A tryptophan on a strand of the target, a GFA family protein from Pseudomonadaceae, lay against a methionine of the starting design, a 67-residue helical minibinder. All structures and binding changes here were computed, not measured.

Target: MAESYRGACHCGLVRFEVSCMPTEVLRCHCAYCRRKGVLWHAITEAQLCIRSGKEHLREYRFGTLKARHYFCQGCGVSTFSRPAVLPESWVVNLMCVDDLQLQRIENTNSTVLH

Starting binder: SEARRRALIRLGMEYGPDYDYPGPDPELDARIESLLARLVEAFRSGDDAAFERIYEELERLIRRRRQ

Here is the predicted structure of the unmutated complex.
């Protein structure tokens, strides 16, 4: 069985699971993402399961309206988004995912951000 | 192929038309969006040669935009 990692917003209204071990971090520096300070990891649709609180998610879109950014209405925390390119995929805010050694993942991360 | 999926998503986020929203250059943004669409098509069809060619063209265009 694939490894599963639990995630949540800050207030606990939105809970989800990621069924893969994140192997790299994407730190996007676009005008929106740099203000959110999110560390993304791209996964397939099947690898994200929203366990509870889907009704507490709100959607933000801008520009071309292709990317769909979800955040918890209760606490404002960004959870996951649909990217503009390959929108059937997810990008997950790794800061919401429990029990990750993010420092280790960043040390092996892509150099695209530089 | 998972590495390419992540790379495509990254390119769309970092260099797509929404990167500098609201952005100053709609003609350049349209060119980038067109190349990204072609890159996705090459990815989905498994055409590695086309993917490499389009990726290099996109990189050159993005570099000029950043200058």
């Amino acid at each position: 069985m694939a490894e599963s990692y639990r995630g949540a917003c800050h207030c606990g209204l939105v809970r989800f699971e990621v069924s893969c071990m994140p192997t790299e971090v994407l730190r996007c520096h676009c005008a929106y993402c740099r203000r959110k300070g999110v560390l993304w990891h791209a996964i397939t649709e099947a690898q994200l399961c929203i366990r509870s609180g889907k009704e507490h998610l709100r959607e933000y879109r801008f520009g071309t309206l292709k990317a769909r950014h979800y955040f918890c209405q209760g606490c404002g925390v960004s959870t996951f988004s649909r990217p503009a390119v390959l929108p059937e995929s997810w990008v997950v805010n790794l800061m919401c995912v429990d029990d990750l050694q993010l420092q280790r993942i960043e040390n092996t991360n892509s150099t695209v951000l530089h | 192929s998972e590495a390419r999926r992540r790379a495509l998503i990254r390119l769309g986020m970092e260099y797509g038309p929404d990167y500098d929203y609201p952005g100053p250059d709609p003609e350049l943004d349209a060119r980038i969006e067109s190349l990204l669409a072609r890159l996705v098509e090459a990815f989905r069809s498994g055409d590695d040669a086309a993917f490499e060619r389009i990726y290099e063209e996109l990189e050159r265009l993005i570099r000029r935009r950043r200058q």

The binder's first helix covered that tryptophan, Trp40, and nearby target residues Leu26, Ala42 and Leu86. The following loop reached the target's His29 to Ala31 and Phe62 to Thr64, and the second helix formed salt bridges with its Lys66 and Glu88. Each mutant was made from, and compared with, the best design so far.

## Glu14→Asn + Ser34→Arg

The binder's Glu14, in the first helix, touched target Cys28 and hydrogen-bonded to the His29 backbone, while Ser34, in the second, had no stable partner. Predicted binding was weaker. The mutant could not be placed reliably, so neither mutation could be singled out.

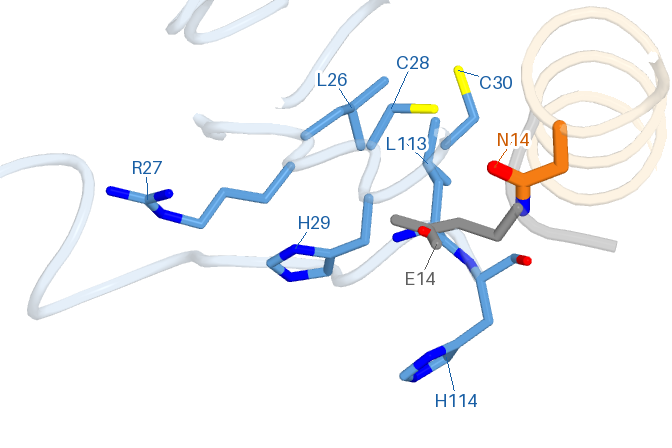
Glu14→Asn near target Cys28 and His29, with the old side chain gray, the new one orange and target residues blue. These views use one predicted model apiece and draw its polar contacts as dashes; the text counts only contacts that most of the models share.

## Ile9→Arg + Glu14→Trp

Binder Ile9 sat among target Ala42, Pro83 and Leu86, and Glu14 lay by Cys28 and His29. Predicted affinity fell sharply, leaving no trustworthy binding mode. A charge in that nonpolar patch was a plausible cause, though the bulky tryptophan may have contributed.

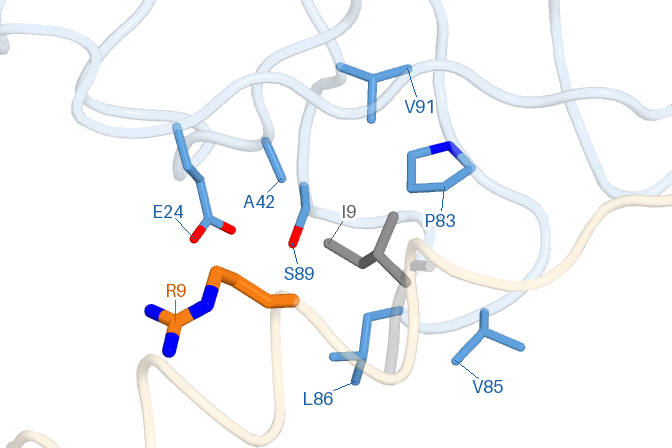
Ile9→Arg, laid onto the earlier pose, near target Ala42, Pro83 and Leu86.

## Arg5→Met + Glu14→Tyr

Arg5, in the binder's first helix, hydrogen-bonded to target Ser89, and Glu14 still met Cys28 and His29. This mutant came out ahead in the prediction, and both mutations were kept. Met5 settled against target Ala42, Ile43, Thr44 and Leu86, while Tyr14 touched Arg27, Cys28 and Asn109 and bonded to the Arg27 backbone. Either could have helped by burying more surface.

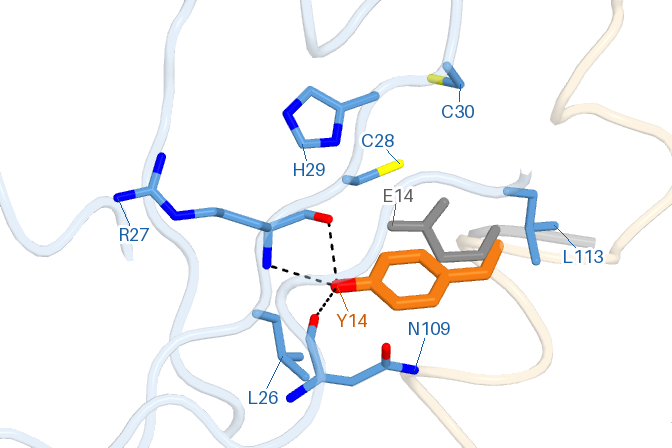
Glu14→Tyr beside target Arg27, Cys28 and Asn109.

## Arg6→Glu + Phe43→Leu

The binder's Arg6 lay against target Glu24, His41 and Ala42, bonding to the Ala42 backbone. Its Phe43, in the second helix, rested on target Leu86. Predicted affinity decreased greatly, and no dependable pose emerged. Glu6 may have been repelled by Glu24, and the smaller leucine may have covered Leu86 less well.

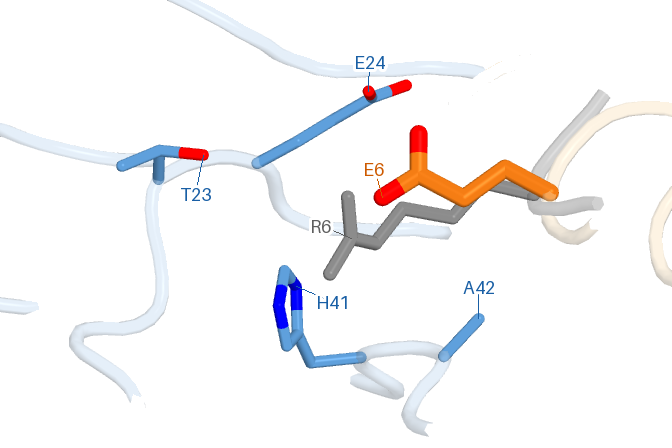
Arg6→Glu near target Glu24, His41 and Ala42.

## Arg10→Glu + Glu33→Asn

Binder Arg10 touched target Leu26 and Asn109, and Glu33 formed the salt bridge with target Lys66. Predicted binding was much weaker, with the binder's position uncertain. The pair removed a bridging charge and put another acid near target Glu24, and either might have hurt.

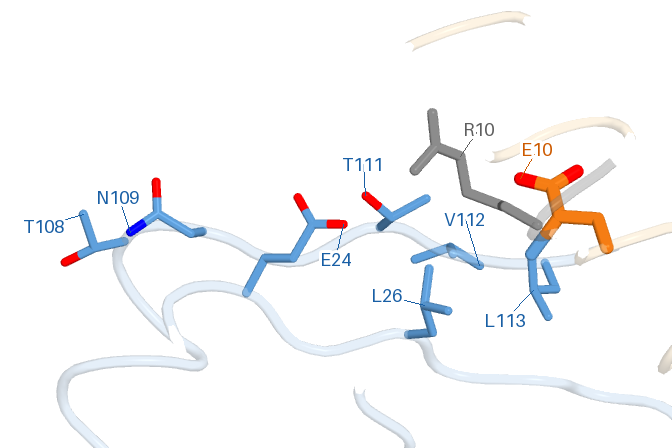
Arg10→Glu near target Glu24, Leu26 and Asn109.

## Arg6→Tyr + Arg44→Gln

Binder Arg6 contacted target Glu24, His41 and Ala42, while Arg44 paired with target Glu88. The mutant came out far behind in the prediction and had no reliable placement. Losing positive charge beside both target acids was a possible reason.

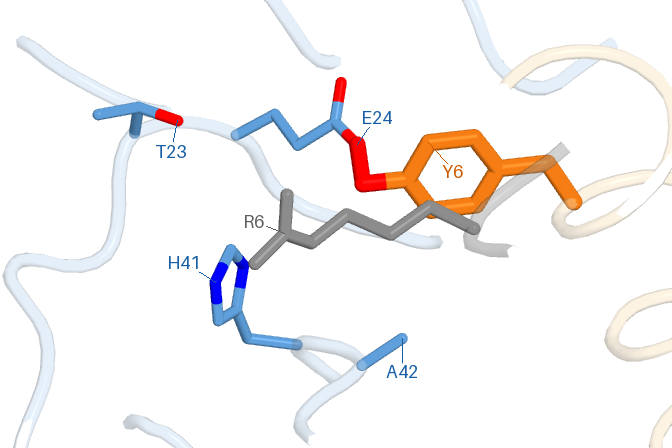
Arg6→Tyr near target Glu24, His41 and Ala42.

## Leu8→Tyr

Leu8, on the binder's first helix, leaned on target Val85 and Leu86. Predicted affinity fell steeply with this mutation alone. No credible complex resulted, but the longer, rigid ring and its hydroxyl probably fitted this aliphatic surface poorly.

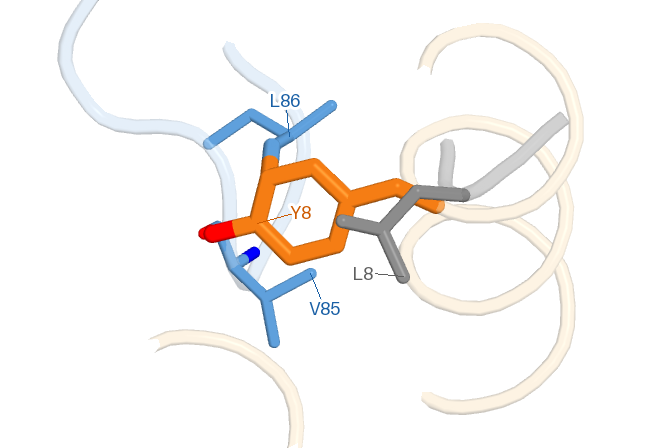
Leu8→Tyr beside target Val85 and Leu86.

## Asp18→Asn + Arg44→Asn

Asp18, in the binder's loop, nestled against target Phe62, Gly63 and Thr64, hydrogen-bonding to both the backbone and side chain of Thr64. Arg44 bridged to target Glu88. Predicted binding was far weaker, and the pose was unresolved. Asparagine accepts hydrogen bonds less well than aspartate and cannot form a salt bridge, so both sites may have suffered.

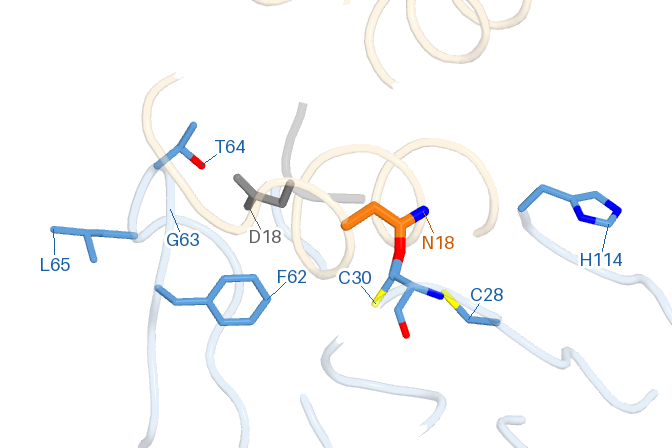
Asp18→Asn near target Phe62, Gly63 and Thr64.

## Tyr14→Glu

Binder Tyr14 touched target Arg27, Cys28 and Asn109, with a hydrogen bond to the Arg27 backbone. Predicted affinity increased, and the mutation was carried forward. The restored Glu14 held no lasting contact, so its own contacts did not explain the gain, though binder Leu36 now reached target Val85. The design differed from the start only by Met5, which thus earned the credit for the earlier gain, probably through its nonpolar packing.

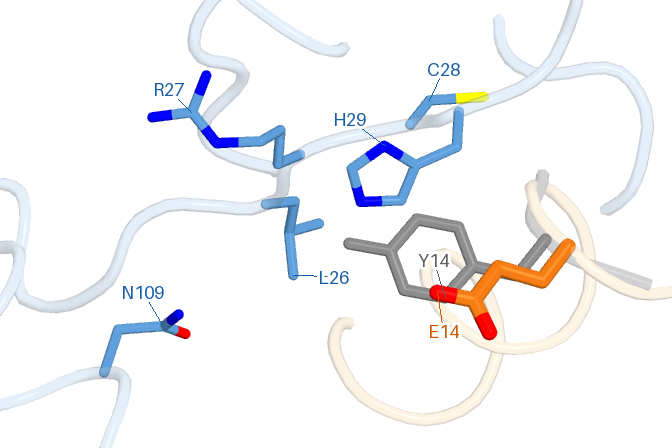
Tyr14→Glu near target Arg27, Cys28 and Asn109.

## Arg6→Tyr + Leu36→Ile

Binder Arg6 touched target Glu24 and bonded to His41 and the Ala42 backbone, while Leu36 met target Val85. Predicted affinity dropped a long way. Ile36 still reached Val85, and Tyr6 spread over target Glu24, Leu26, His41 and Ala42, bonding to the Val25 and Leu26 backbone. The binder shifted, suggesting that the ring may have fitted only by disturbing the rest of the interface.

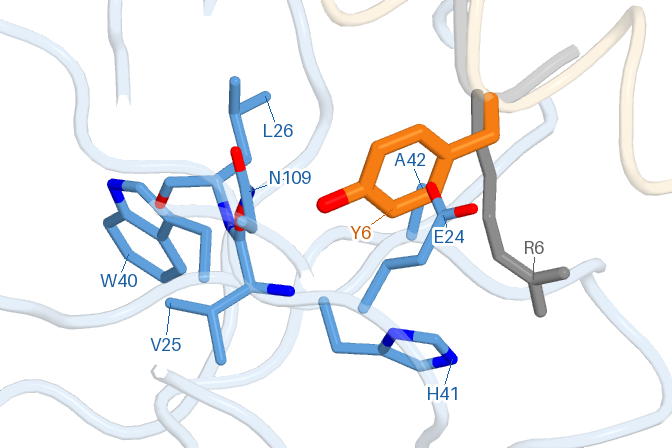
Arg6→Tyr among target Glu24, Val25, Leu26, His41 and Ala42.

## Ala3→Glu + Val40→Ala

The binder's Ala3 had no regular contact with the target, and its Val40 only grazed target Val85. Predicted binding was stronger, so both mutations stayed. Glu3 remained free and Ala40 still brushed Val85. Binder Arg44 gained target Leu86 and Glu14 gained Leu113, while Leu36 lost Val85, so any benefit seemed indirect.

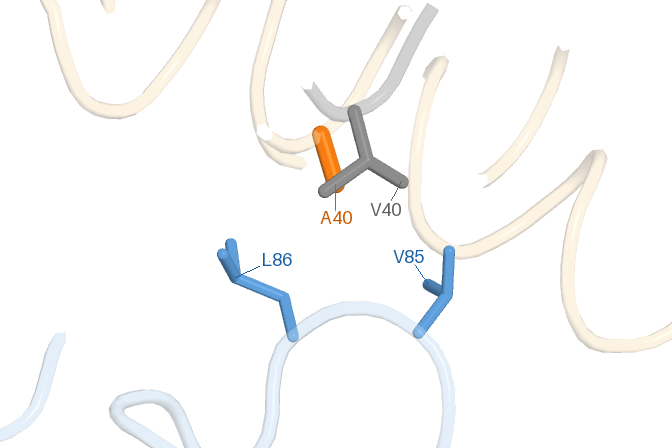
Val40→Ala near target Val85 and Leu86.

## Glu2→Asp + Arg6→Ile

Binder Glu2 hydrogen-bonded to target Gln47, and Arg6 touched Ala42 and formed a salt bridge with Glu24. Predicted affinity was about unchanged, and the pair was not kept. Asp2 merely skimmed target Cys20, while Ile6 lay against Glu24 and Leu26, and binder Ile9 also reached Leu26. Nonpolar packing may have offset the lost polar bonds.

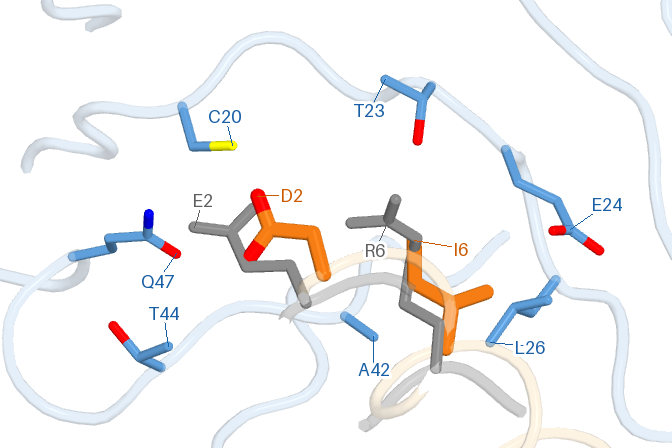
Arg6→Ile and Glu2→Asp near target Cys20, Glu24, Leu26 and Gln47.

## Gly12→Ala

Gly12, in the binder's first helix, made only glancing contact with target Val85. The mutant came out level in the prediction and was set aside. The new methyl met Val85, but the binder moved and its Ile9 lost target Leu86, apparently trading contacts for no net gain.

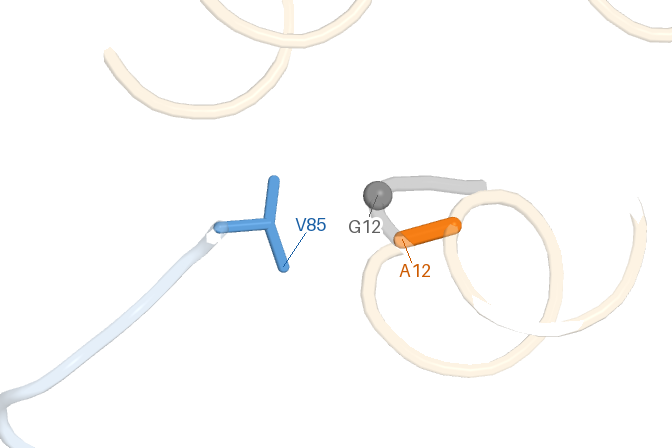
Gly12→Ala beside target Val85.

## Glu2→Tyr + Met5→Phe

Binder Glu2 bonded to target Gln47, and Met5 lay along Ala42, Ile43 and Thr44. Predicted affinity decreased. Tyr2 bonded to the target's Ala42 backbone instead, and Phe5 touched Ala42, Ile43, Leu86 and Ser89 but not Thr44. A rigid ring may have followed the strand less well than methionine, or the lost Gln47 bond may have mattered.

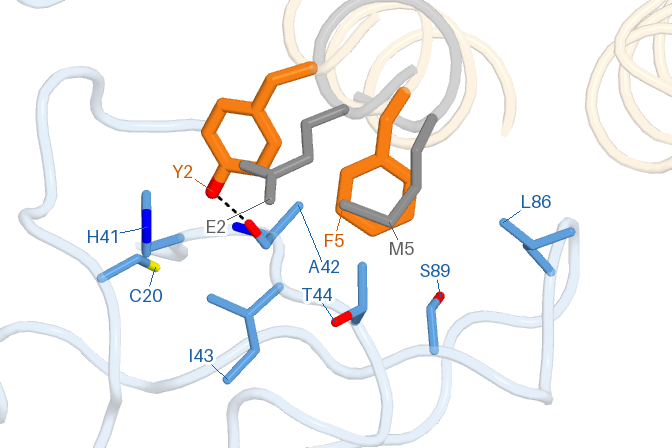
Met5→Phe and Glu2→Tyr near target Ala42, Ile43, Thr44 and Leu86.

## Glu2→Phe + Asp18→Val

Binder Glu2 reached target Gln47, while Asp18 sat against Phe62 and Gly63 and bonded to Thr64. The mutant came out behind in the prediction. Phe2 found target Thr44, but Val18 lost contact, and its loop neighbours Pro17, Tyr19 and Asp20 gave up contacts with target Thr64, Cys30 and Ala31. Aspartate's hydrogen bonds had probably helped hold the loop down.

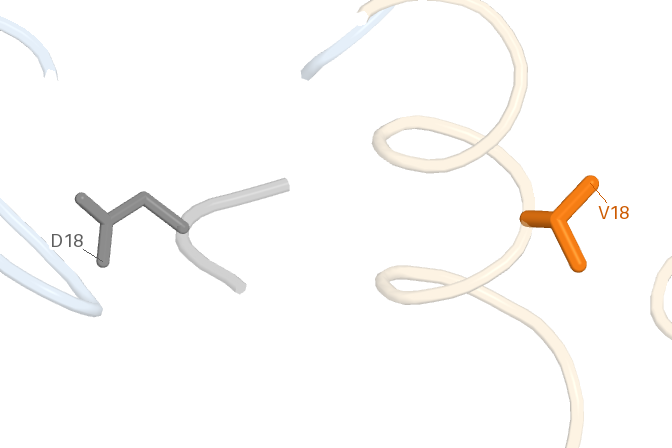
Asp18→Val, with the old binder laid onto the new pose and no target residue close enough to draw.

## Leu11→Ile + Arg66→Glu

Neither binder residue, Leu11 in the first helix or Arg66 in the third, consistently touched the target. Predicted affinity rose, and both mutations were retained. The new side chains also stayed clear, but binder Tyr19 bonded to the backbone of target His29 and Ala31, and Tyr21 met Gly63, while Asp20 left Ala31. The loop may have seated better, though the contacts did not show why.

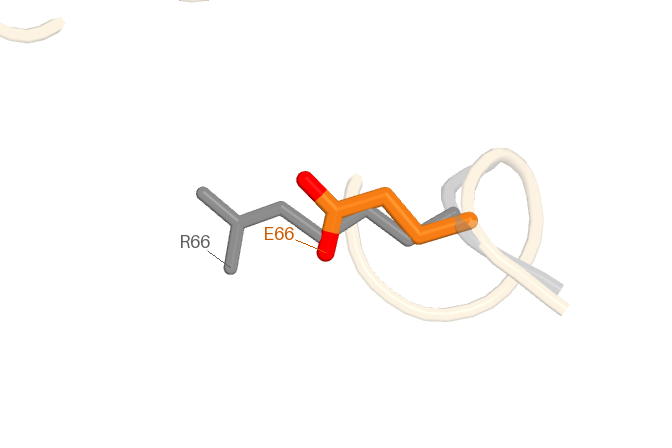
Arg66→Glu, with the old binder laid onto the new pose and no target residue near enough to draw.

## Gly23→Leu + Phe43→Leu

Gly23, in the binder's loop, had no persistent target partner, and Phe43 rested on target Leu86. Predicted binding was weaker. Leu43 still touched Leu86 and Leu23 stayed free, but binder Tyr19 lost its backbone bonds and its contact with target Cys30. Replacing a flexible glycine may have strained the loop, though Leu43 could share the blame.

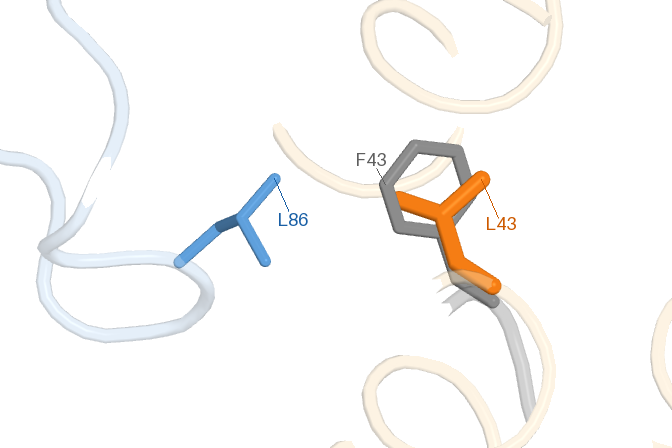
Phe43→Leu beside target Leu86.

## Ala37→Tyr

Ala37, in the binder's second helix, stood clear of the target. Predicted affinity fell. The ring only brushed target Lys66, Ala84 and Val85, while binder Tyr19 lost its backbone bonds and Tyr21 left target Gly63. The added bulk seemed to unsettle the loop for little return.

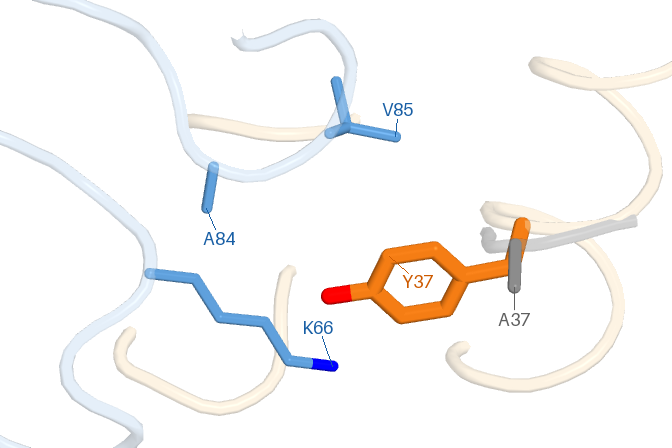
Ala37→Tyr near target Lys66, Ala84 and Val85.

## The resulting design

The best design overall carried Ala3→Glu + Arg5→Met + Leu11→Ile + Val40→Ala + Arg66→Glu. Its predicted binding was far stronger than the start's, with a confidently modelled interface.

Final binder: SEERMRALIRIGMEYGPDYDYPGPDPELDARIESLLARLAEAFRSGDDAAFERIYEELERLIRRREQ

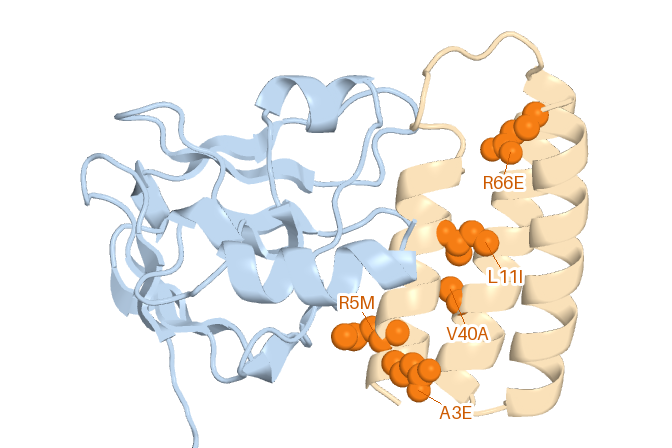
The final complex, with the target pale blue, the binder pale orange and side chains that differ from the start as orange spheres.

## What this target wanted

The predictions favored nonpolar, nonaromatic side chains along the binder's first helix: Met5 on target Ala42 to Thr44, Leu8 on Val85 and Leu86, and Ile9 among Ala42, Pro83 and Leu86. Binder Met13, never varied, covered target Cys28 and Trp40. In the loop, they favored Asp18 bonded to target Thr64 and Tyr19 bonded to the backbone of His29 and Ala31.

Around this core, the preferred designs kept binder Arg6 and Arg10 near target Glu24 and Leu26, Phe43 on Leu86, and salt bridges from Glu33 to Lys66 and Arg44 to Glu88. These were mutated only in pairs, so their individual worth stayed uncertain, and isoleucine appeared tolerable at position 6.

The predictions argued against tyrosine at binder positions 8, 14 and 37 and, less directly, against rings at 2, 5 and 6, charge at 9 and acids at 6 or 10. Extra contacts at a mutated residue did not raise predicted affinity when the loop loosened or the binder shifted.